The target was the OpcA C-terminal domain-containing protein (glucose-6-phosphate dehydrogenase assembly protein) from Mycobacteriales.

Target sequence: MGRLANRRITDATYAPDPRAAITRRLDSYAPGDTDLAWSRITFWRALLASALDVPPYEPIESVTVSGLAEEPALDILAGWLAAKLECPIHRKTGELKVVLHRPSVSVGIERPQTGRTATLTRTSEPDQRFALARRETRDCLAEELRRLDADEVYAEALAGIGKVVYE

Starting minibinder: HNFNLIIEIEIGPKYRIRVEIDGKIMRVYANSKDEAFLKIMKIVAKRLSERLKDEKLKIKLIN

Computed backbone of the complex, before any changes:
């Protein structure tokens, strides 16, 4: 049985304290719940998963997730990484950038906060540029309204926020 | 100044929908998933458009 009887969709982005809002979603979580901060990072998650599957296959030592302190999408992104990788995930304030640190190489994705183009950086490789605009709220909502099953990965990412190292 | 978005959907013989935006609650019903989708998207899009207009005006008044 995977069909939902109830949905509750929120958006921590506009809460008075967005980080506190997304962090506390775990406390009231029920199947069918989601937050648009989560849907906003669908493409970031896909890119990072792809980046993890490239040689050299050294263990990830840590990840740095940097960006605006008031951007809760980055907090839940860090939570997802903390749940998925089981290595230190550092949340920093700064330019919008996620860096996967391996012993001999690093892979990073960065985008100007208001930009539409991101840069993929890799140790000893040329940079690559690609489209990665911030997802609009309407697109995030449309994604969630089409969901038929409980989003267990969302719940795991929420739980992962508690493991994030805030700097 | 709080902007809250909370959408609750109860799925049964009909869709019972509660949309809360900035403390204003709107309740609608739909007879299908497609109708529910369109009603929700329309409500949210209208409210977000109104918010963007207000933010541009505030920015202009500050600087």
């Amino acid at each position: 049985m995977g069909r939902l009887a109830n949905r509750r969709i929120t958006d921590a982005t506009y809460a008075p304290d967005p980080r506190a809002a997304i962090t506390r979603r775990l406390d009231s979580y029920a199947p069918g719940d989601t937050d648009l901060a989560w849907s906003r990072i669908t493409f970031w998650r896909a890119l990072l998963a792809s980046a993890l599957d490239v040689p050299p296959y050294e263990p990830i030592e840590s990840v740095t997730v940097s960006g605006l302190a008031e951007e809760p999408a980055l907090d839940i992104l860090a939570g997802w990484l903390a749940a998925k990788l089981e290595c230190p995930i550092h949340r920093k304030t700064g330019e919008l950038k996620v860096v996967l640190h391996r012993p001999s190489v690093s892979v990073g994705i960065e985008r100007p906060q208001t930009g539409r183009t991101a840069t993929l950086t890799r140790t000893s490789e040329p940079d690559q540029r690609f489209a990665l605009a911030r997802r609009e709220t309407r697109d995030c909502l449309a994604e969630e309204l089409r969901r038929l099953d409980a989003d267990e990965v969302y719940a795991e990412a929420l739980a992962g926020i508690g493991k994030v190292v805030y700097e | 100044h709080n902007f809250n978005l909370i959408i609750e959907i109860e799925i049964g013989p009909k869709y019972r929908i509660r949309v809360e935006i900035d403390g204003k609650i709107m309740r609608v019903y739909a007879n299908s998933k497609d109708e529910a989708f369109l009603k929700i998207m329309k409500i949210v899009a209208k409210r977000l458009s109104e918010r963007l207009k207000d933010e541009k005006l505030k920015i202009k008044l500050i600087n």

All structures and outcomes here were computed, and none was tested experimentally.

The first step, L48F, gave a binder predicted to be on par with the starting design, which remained the reference, meaning the best design so far. Leu48, on the binder's first helix, lay against target Thr137, and phenylalanine did the same. There seemed to be room for a ring but no reward for it.

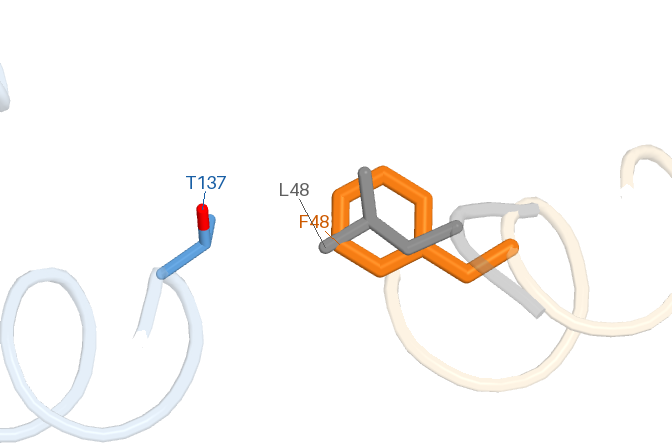
L48F beside target Thr137, with the old side chain in gray, the new one in orange and the target in blue. Dashes in these pictures mark polar contacts in a single prediction; the text goes by what most predictions agree on, which may be fewer bonds.

Next came I7L, modelled as a far looser binder than the reference. This residue of the binder's first strand kept its backbone hydrogen bond to target Ile9, but its packing moved from target Leu141 to target Ile9. The two side chains are isomers, so the penalty probably reflected shape.

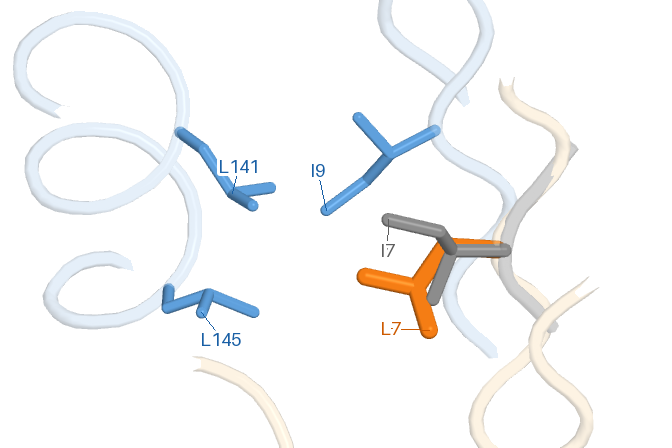
I7L with target Ile9, Leu141 and Leu145.

With I11P, a great deal of predicted affinity was lost. Binder Ile11 had rested on target Ala5 and shared a backbone hydrogen bond with it, whereas the variant could not be placed reliably. Proline lacks an amide hydrogen and restricts the backbone, so it plausibly disrupted the strand pairing.

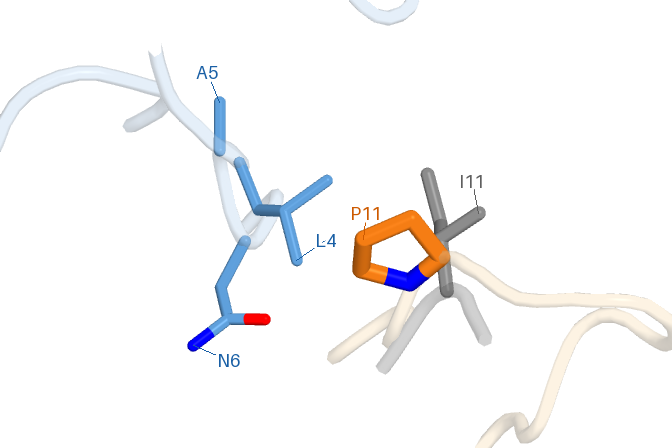
I11P with target Leu4, Ala5 and Asn6.

The model suggested that L5Q/I7G/F37L/V44T left affinity much lower. Binder Leu5 had touched target Asp11, binder Ile7 and Val44 had met target Leu141, and binder Phe37 had covered target Ala142, Leu145 and Arg146. No dependable complex emerged. Removing so much hydrophobic surface may have been responsible, though no single substitution could be blamed.

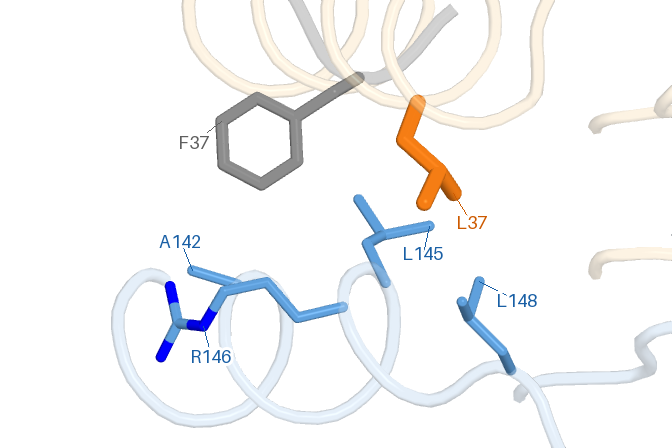
F37L with target Ala142, Leu145, Arg146 and Leu148.

The R51D variant was expected to bind more tightly, and it became the reference. Binder Arg51 had only grazed target Tyr14, and the aspartate made no lasting contact, but binder Lys60 now settled against that tyrosine. Any benefit of reversing the charge was presumably indirect.

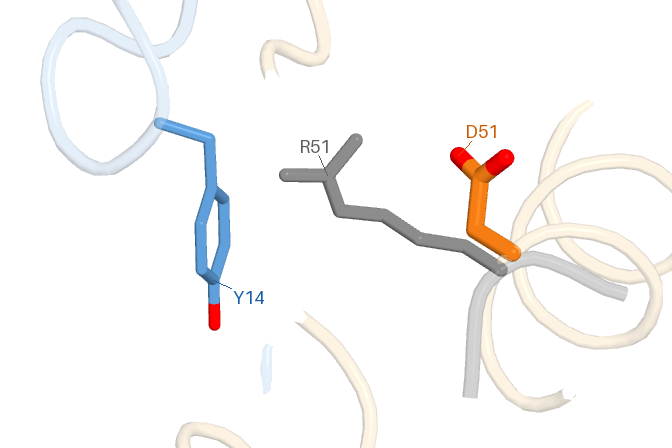
R51D with target Tyr14.

E8D, made on this new background, likely loosened binding considerably. Binder Glu8 had packed against target Ala5 and Arg8, and the shorter aspartate formed a salt bridge with that arginine. The binder shifted, however: its Phe3 lost a backbone hydrogen bond to target Tyr14, and its Ile7 and Ile11 left target Leu141 and Leu148, respectively. The ion pair apparently could not repay those losses.

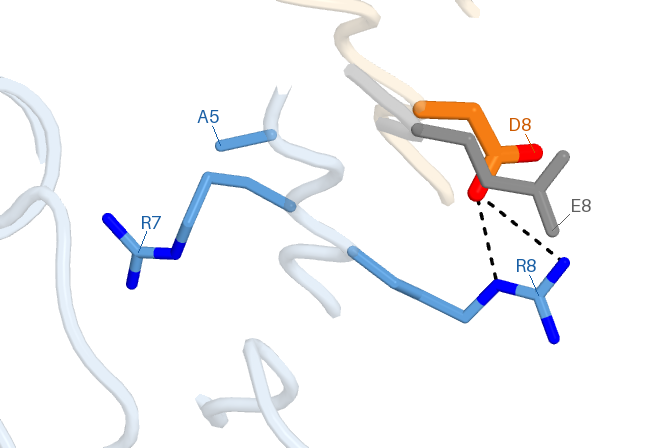
E8D with target Ala5, Arg7 and Arg8.

The I6R substitution produced a much weaker predicted binder. Binder Ile6 had lain across target Arg8 and Thr10, and arginine put a second positive charge beside the former. The strand slipped register, so that binder Leu5 paired with target Ile9 and binder Ile7 with target Arg7. Charge repulsion was a reasonable explanation.

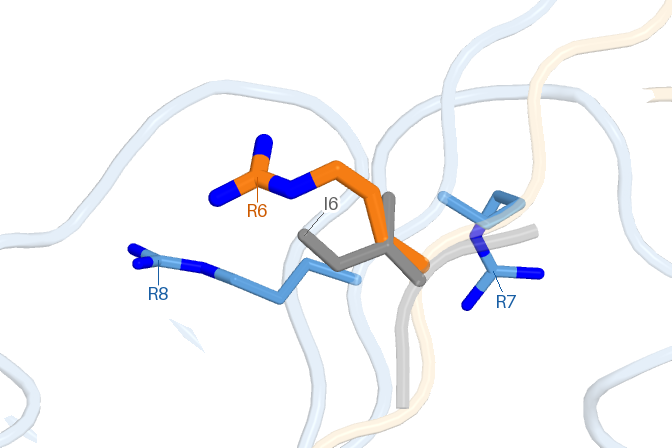
I6R with target Arg7 and Arg8, the old binder superposed on the new pose.

As a result of I9Y/I11L/L57F/L61F, computed affinity fell sharply. Binder Ile9 and Ile11 had held the target backbone around Asn6 and Arg7, while binder Leu57 and Leu61, on the second helix, had contacted target Tyr14. The variant's placement was uncertain. The added rings may have crowded the interface, but their effects could not be separated.

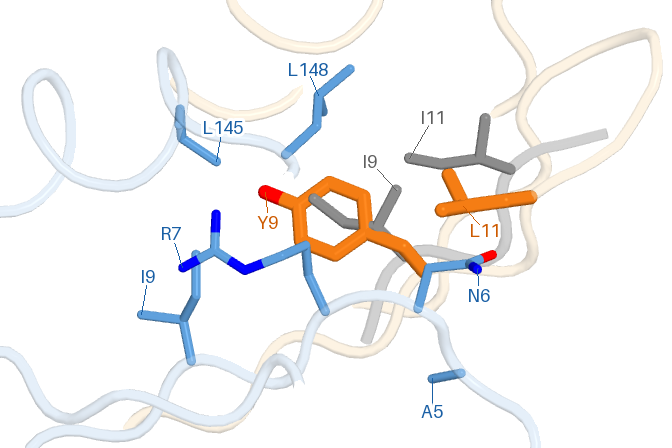
I9Y/I11L with target Ala5, Asn6, Arg7 and Ile9, the variant superposed on the earlier pose.

The model put affinity far lower after K33W/F37D/K60F/N63Q. Binder Lys33 had hydrogen-bonded to the backbone of target Arg146, and binder Phe37 had covered target Ala142 and Leu145. Binder Lys60 had met target Tyr14, with binder Asn63 only marginally involved. No convincing pose remained. A carboxylate facing a hydrophobic patch was one suspect among several.

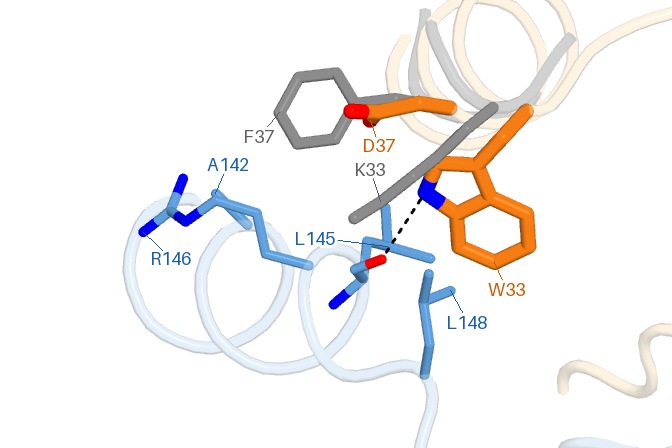
K33W/F37D with target Ala142, Leu145, Arg146 and Leu148.

F37L alone was predicted to bind more tightly, and it joined R51D in the reference. Leucine kept the contacts with target Ala142 and Leu145 and added Leu141, perhaps fitting this helical face better than a flat ring. Binder Ile40 also reached target Leu141 and binder Phe3 gained a backbone hydrogen bond to target Ala15, although some strand packing was lost. Binder Ile7 traded target Leu141 for target Ile9, so that exchange alone was unlikely to explain the earlier I7L result.

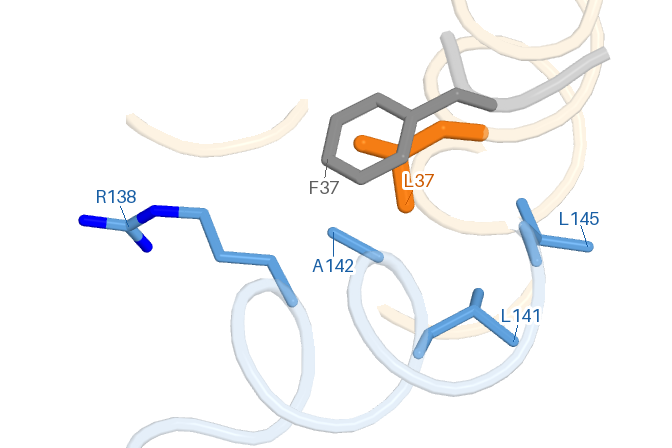
F37L with target Arg138, Leu141, Ala142 and Leu145, the old binder superposed on the new pose.

H1L/L37V/I40T/M41F gave a binder likely to be far looser than the reference. Binder residue 1 stayed peripheral, but the smaller Val37 and Thr40 both lost target Leu141 and touched only target Leu145, while binder Phe41 lacked methionine's contact with target Thr137. The pose moved, and fresh packing by binder Val44 and Leu48 evidently did not compensate.

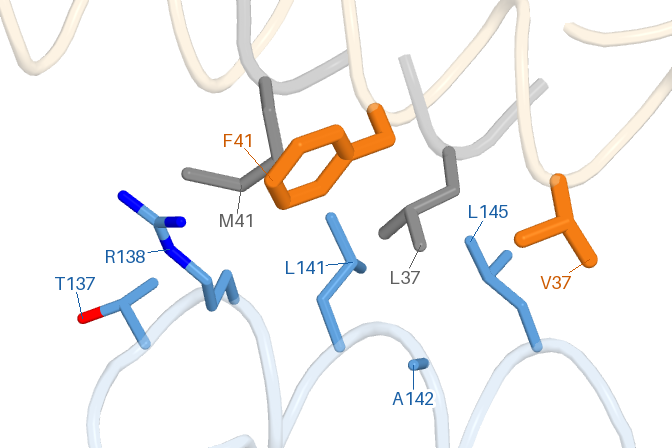
L37V/M41F with target Thr137, Arg138, Leu141, Ala142 and Leu145.

M41F was then evaluated by itself, and it too was modelled as a much looser binder. Binder Met41 had spanned target Thr137, Arg138 and Leu141, whereas phenylalanine reached only Arg138. The backbone bond from binder Phe3 to target Ala15 also disappeared. A flexible side chain probably followed this surface better than a rigid ring could.

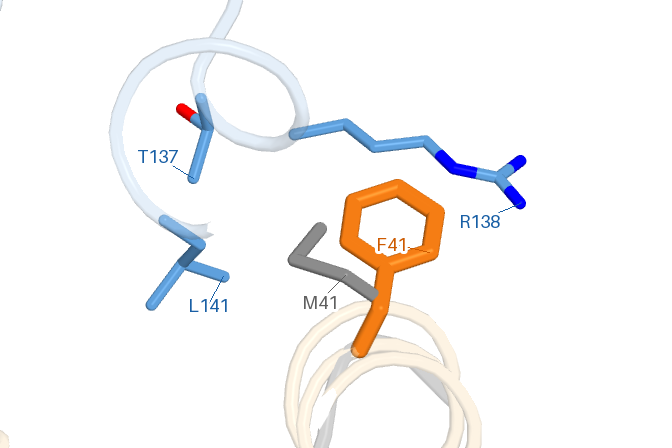
M41F with target Thr137, Arg138 and Leu141.

With H1M, predicted affinity was essentially neither gained nor lost. Binder His1 had brushed target Tyr14 and Ala15, and methionine lay more fully against the tyrosine. Such a contact at the chain's end may have been worth little, and the reference kept histidine.

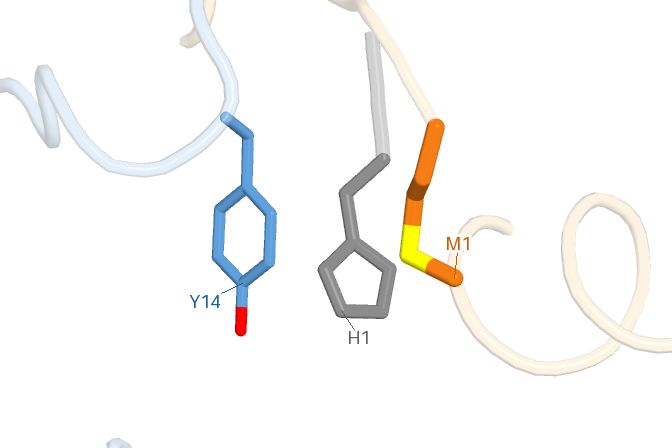
H1M with target Tyr14.

The model suggested that F3E/L5F/I11M/L48E left affinity about where it was. Binder Glu3 gave up the backbone bonds to target Tyr14 and Ala15 for a salt bridge with target Arg25, while binder Phe5 nestled among target Thr10, Asp11, Tyr14 and Leu36. Binder Met11 preserved the pairing with target Ala5, and binder Glu48 hydrogen-bonded to target Thr137. With packing lost at binder Ile7, Glu8 and Ile40, gains and losses may have cancelled, and the set was not retained.

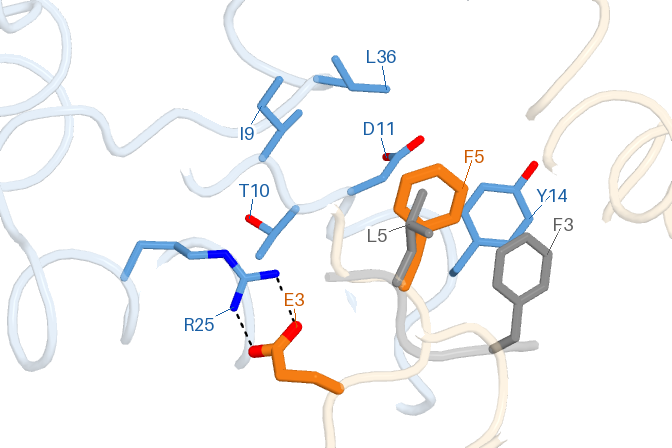
F3E/L5F with target Thr10, Asp11, Tyr14, Arg25 and Leu36.

The F3L/E8D/L37D/L48F variant was expected to bind far less tightly. In a shifted pose, binder Leu3 let go of the target, binder Asp8 again paired with target Arg8, and binder residue 48 moved from target Tyr14 to Thr137. Binder Asp37 retained only target Leu145. E8D had already been costly alone, so the charge at position 37, though chemically unpromising, could not be singled out.

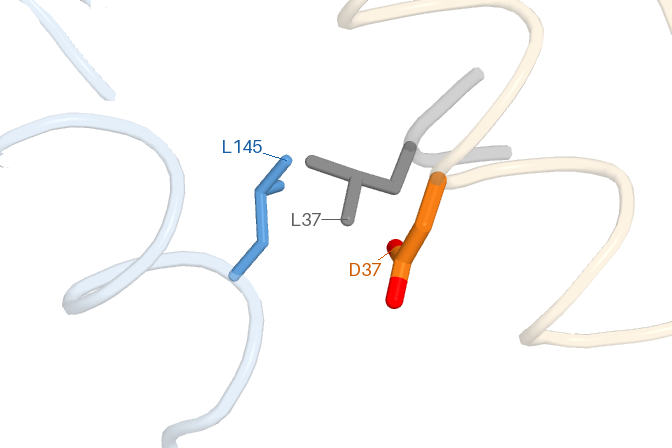
L37D with target Leu145, the old binder superposed on the new pose.

N2R/K33L/L61Y/I62L likely tightened binding, and all four substitutions entered the reference. Where binder Asn2 had hardly engaged, arginine hydrogen-bonded to the backbone of target Thr13 and stretched along target Tyr14, Ala15 and Pro16. Binder Leu33 firmed up a glancing contact with target Leu145 and Arg146, and binder Tyr61 reached target Tyr14. Binder residue 62 had no stable contact before or after. Better packing at both ends of the site plausibly helped, but the credit could not be divided.

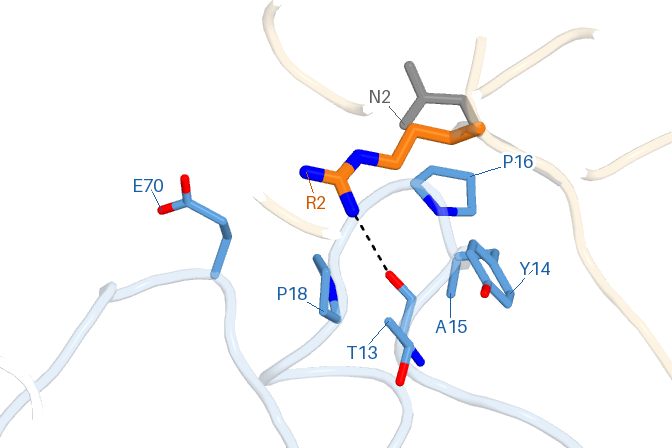
N2R with target Thr13, Tyr14, Ala15 and Pro16.

The next step, I7M, yielded a binder computed to be about as tight as the reference, which stayed unchanged. Methionine preserved the backbone bond and packing with target Ile9 and also reached target Leu141. Its tolerance argued against a strict need for a beta-branched residue, and its flexibility may have allowed a fit that leucine had missed.

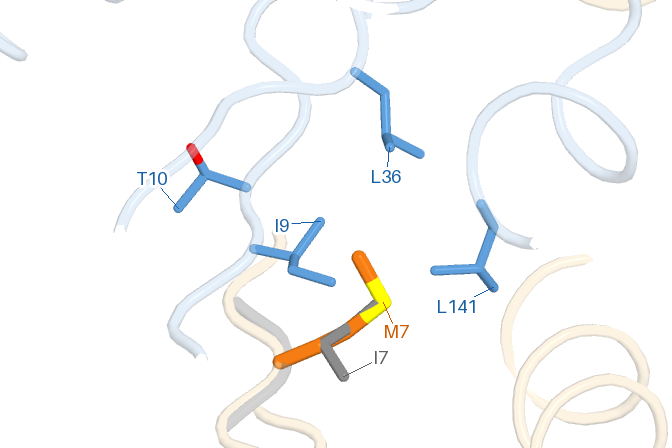
I7M with target Ile9, Thr10, Leu36 and Leu141.

I7G brought a large loss of predicted affinity. Binder Ile7 had both paired with and leaned on target Ile9, and with glycine the binder found no well-defined position. Glycine offers no side chain to bury and favors strands poorly, either of which could have mattered.

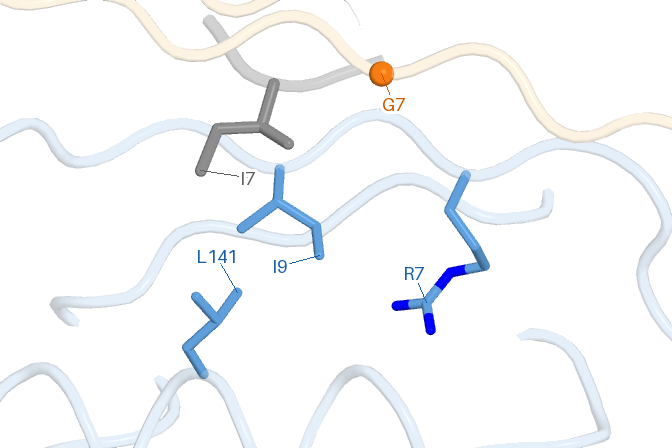
I7G with target Arg7, Ile9 and Leu141, the variant superposed on the earlier pose.

According to the model, L33R left affinity roughly unchanged, and the reference kept leucine. Arginine lay against the same target residues, Leu145 and Arg146, presumably through its aliphatic stem. Elsewhere binder Glu10 gained a salt bridge to target Arg3, while binder Phe3 lost its backbone bond to target Ala15.

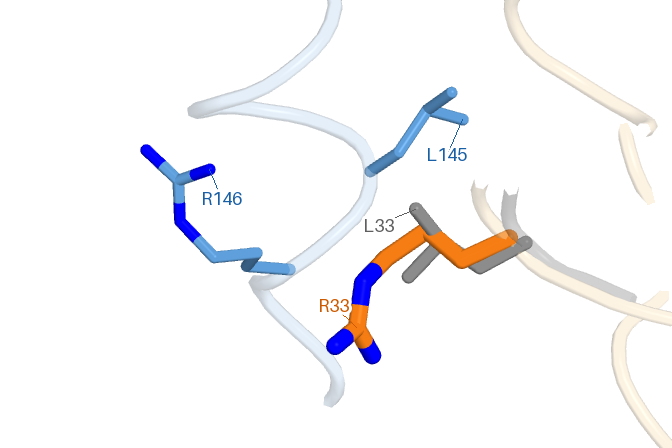
L33R with target Leu145 and Arg146.

The best design overall therefore carried N2R/K33L/F37L/R51D/L61Y/I62L. It was predicted to bind far better than the starting design, with a confidently modelled interface.

Final sequence: HRFNLIIEIEIGPKYRIRVEIDGKIMRVYANSLDEALLKIMKIVAKRLSEDLKDEKLKIKYLN

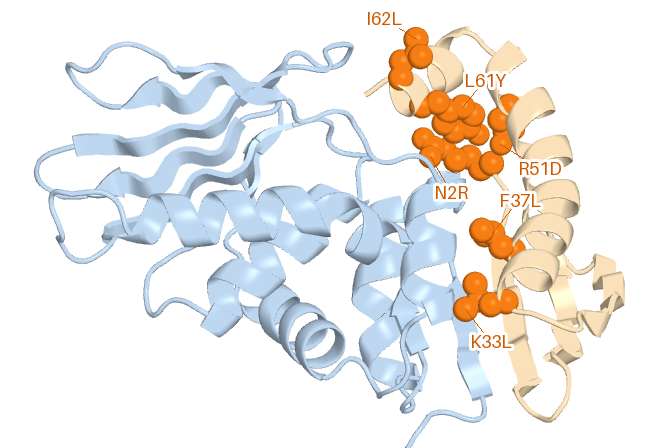
The final complex, with the target in pale blue, the binder in pale orange and side chains that differ from the start as orange spheres.

Taken together, the predictions favored a binder strand whose residues 7, 9 and 11 paired with the backbones of target Ile9, Arg7 and Ala5. Binder position 7 suited isoleucine or methionine, and binder Ile6 and Glu8 suited the surface around target Arg8. Against the target helix from Thr137 to Arg146, the preference was for aliphatic side chains, namely binder Leu37, Ile40 and Met41, with leucine or arginine at 33. The region around target Tyr14 was held by binder Arg2, Phe3, Leu48 and Tyr61, although positions 3 and 48 allowed some variation. Binder Asp51 was favored over arginine without any stable contact.

The predictions disfavored proline at binder position 11, glycine or leucine at 7, arginine at 6, aspartate at 8 and phenylalanine at 41. Aspartate at 37 also looked unwise, though it appeared only in combinations. A new salt bridge or extra contact was often not enough, and the favored designs kept the strand in register while packing closely against the target's helix and Tyr14.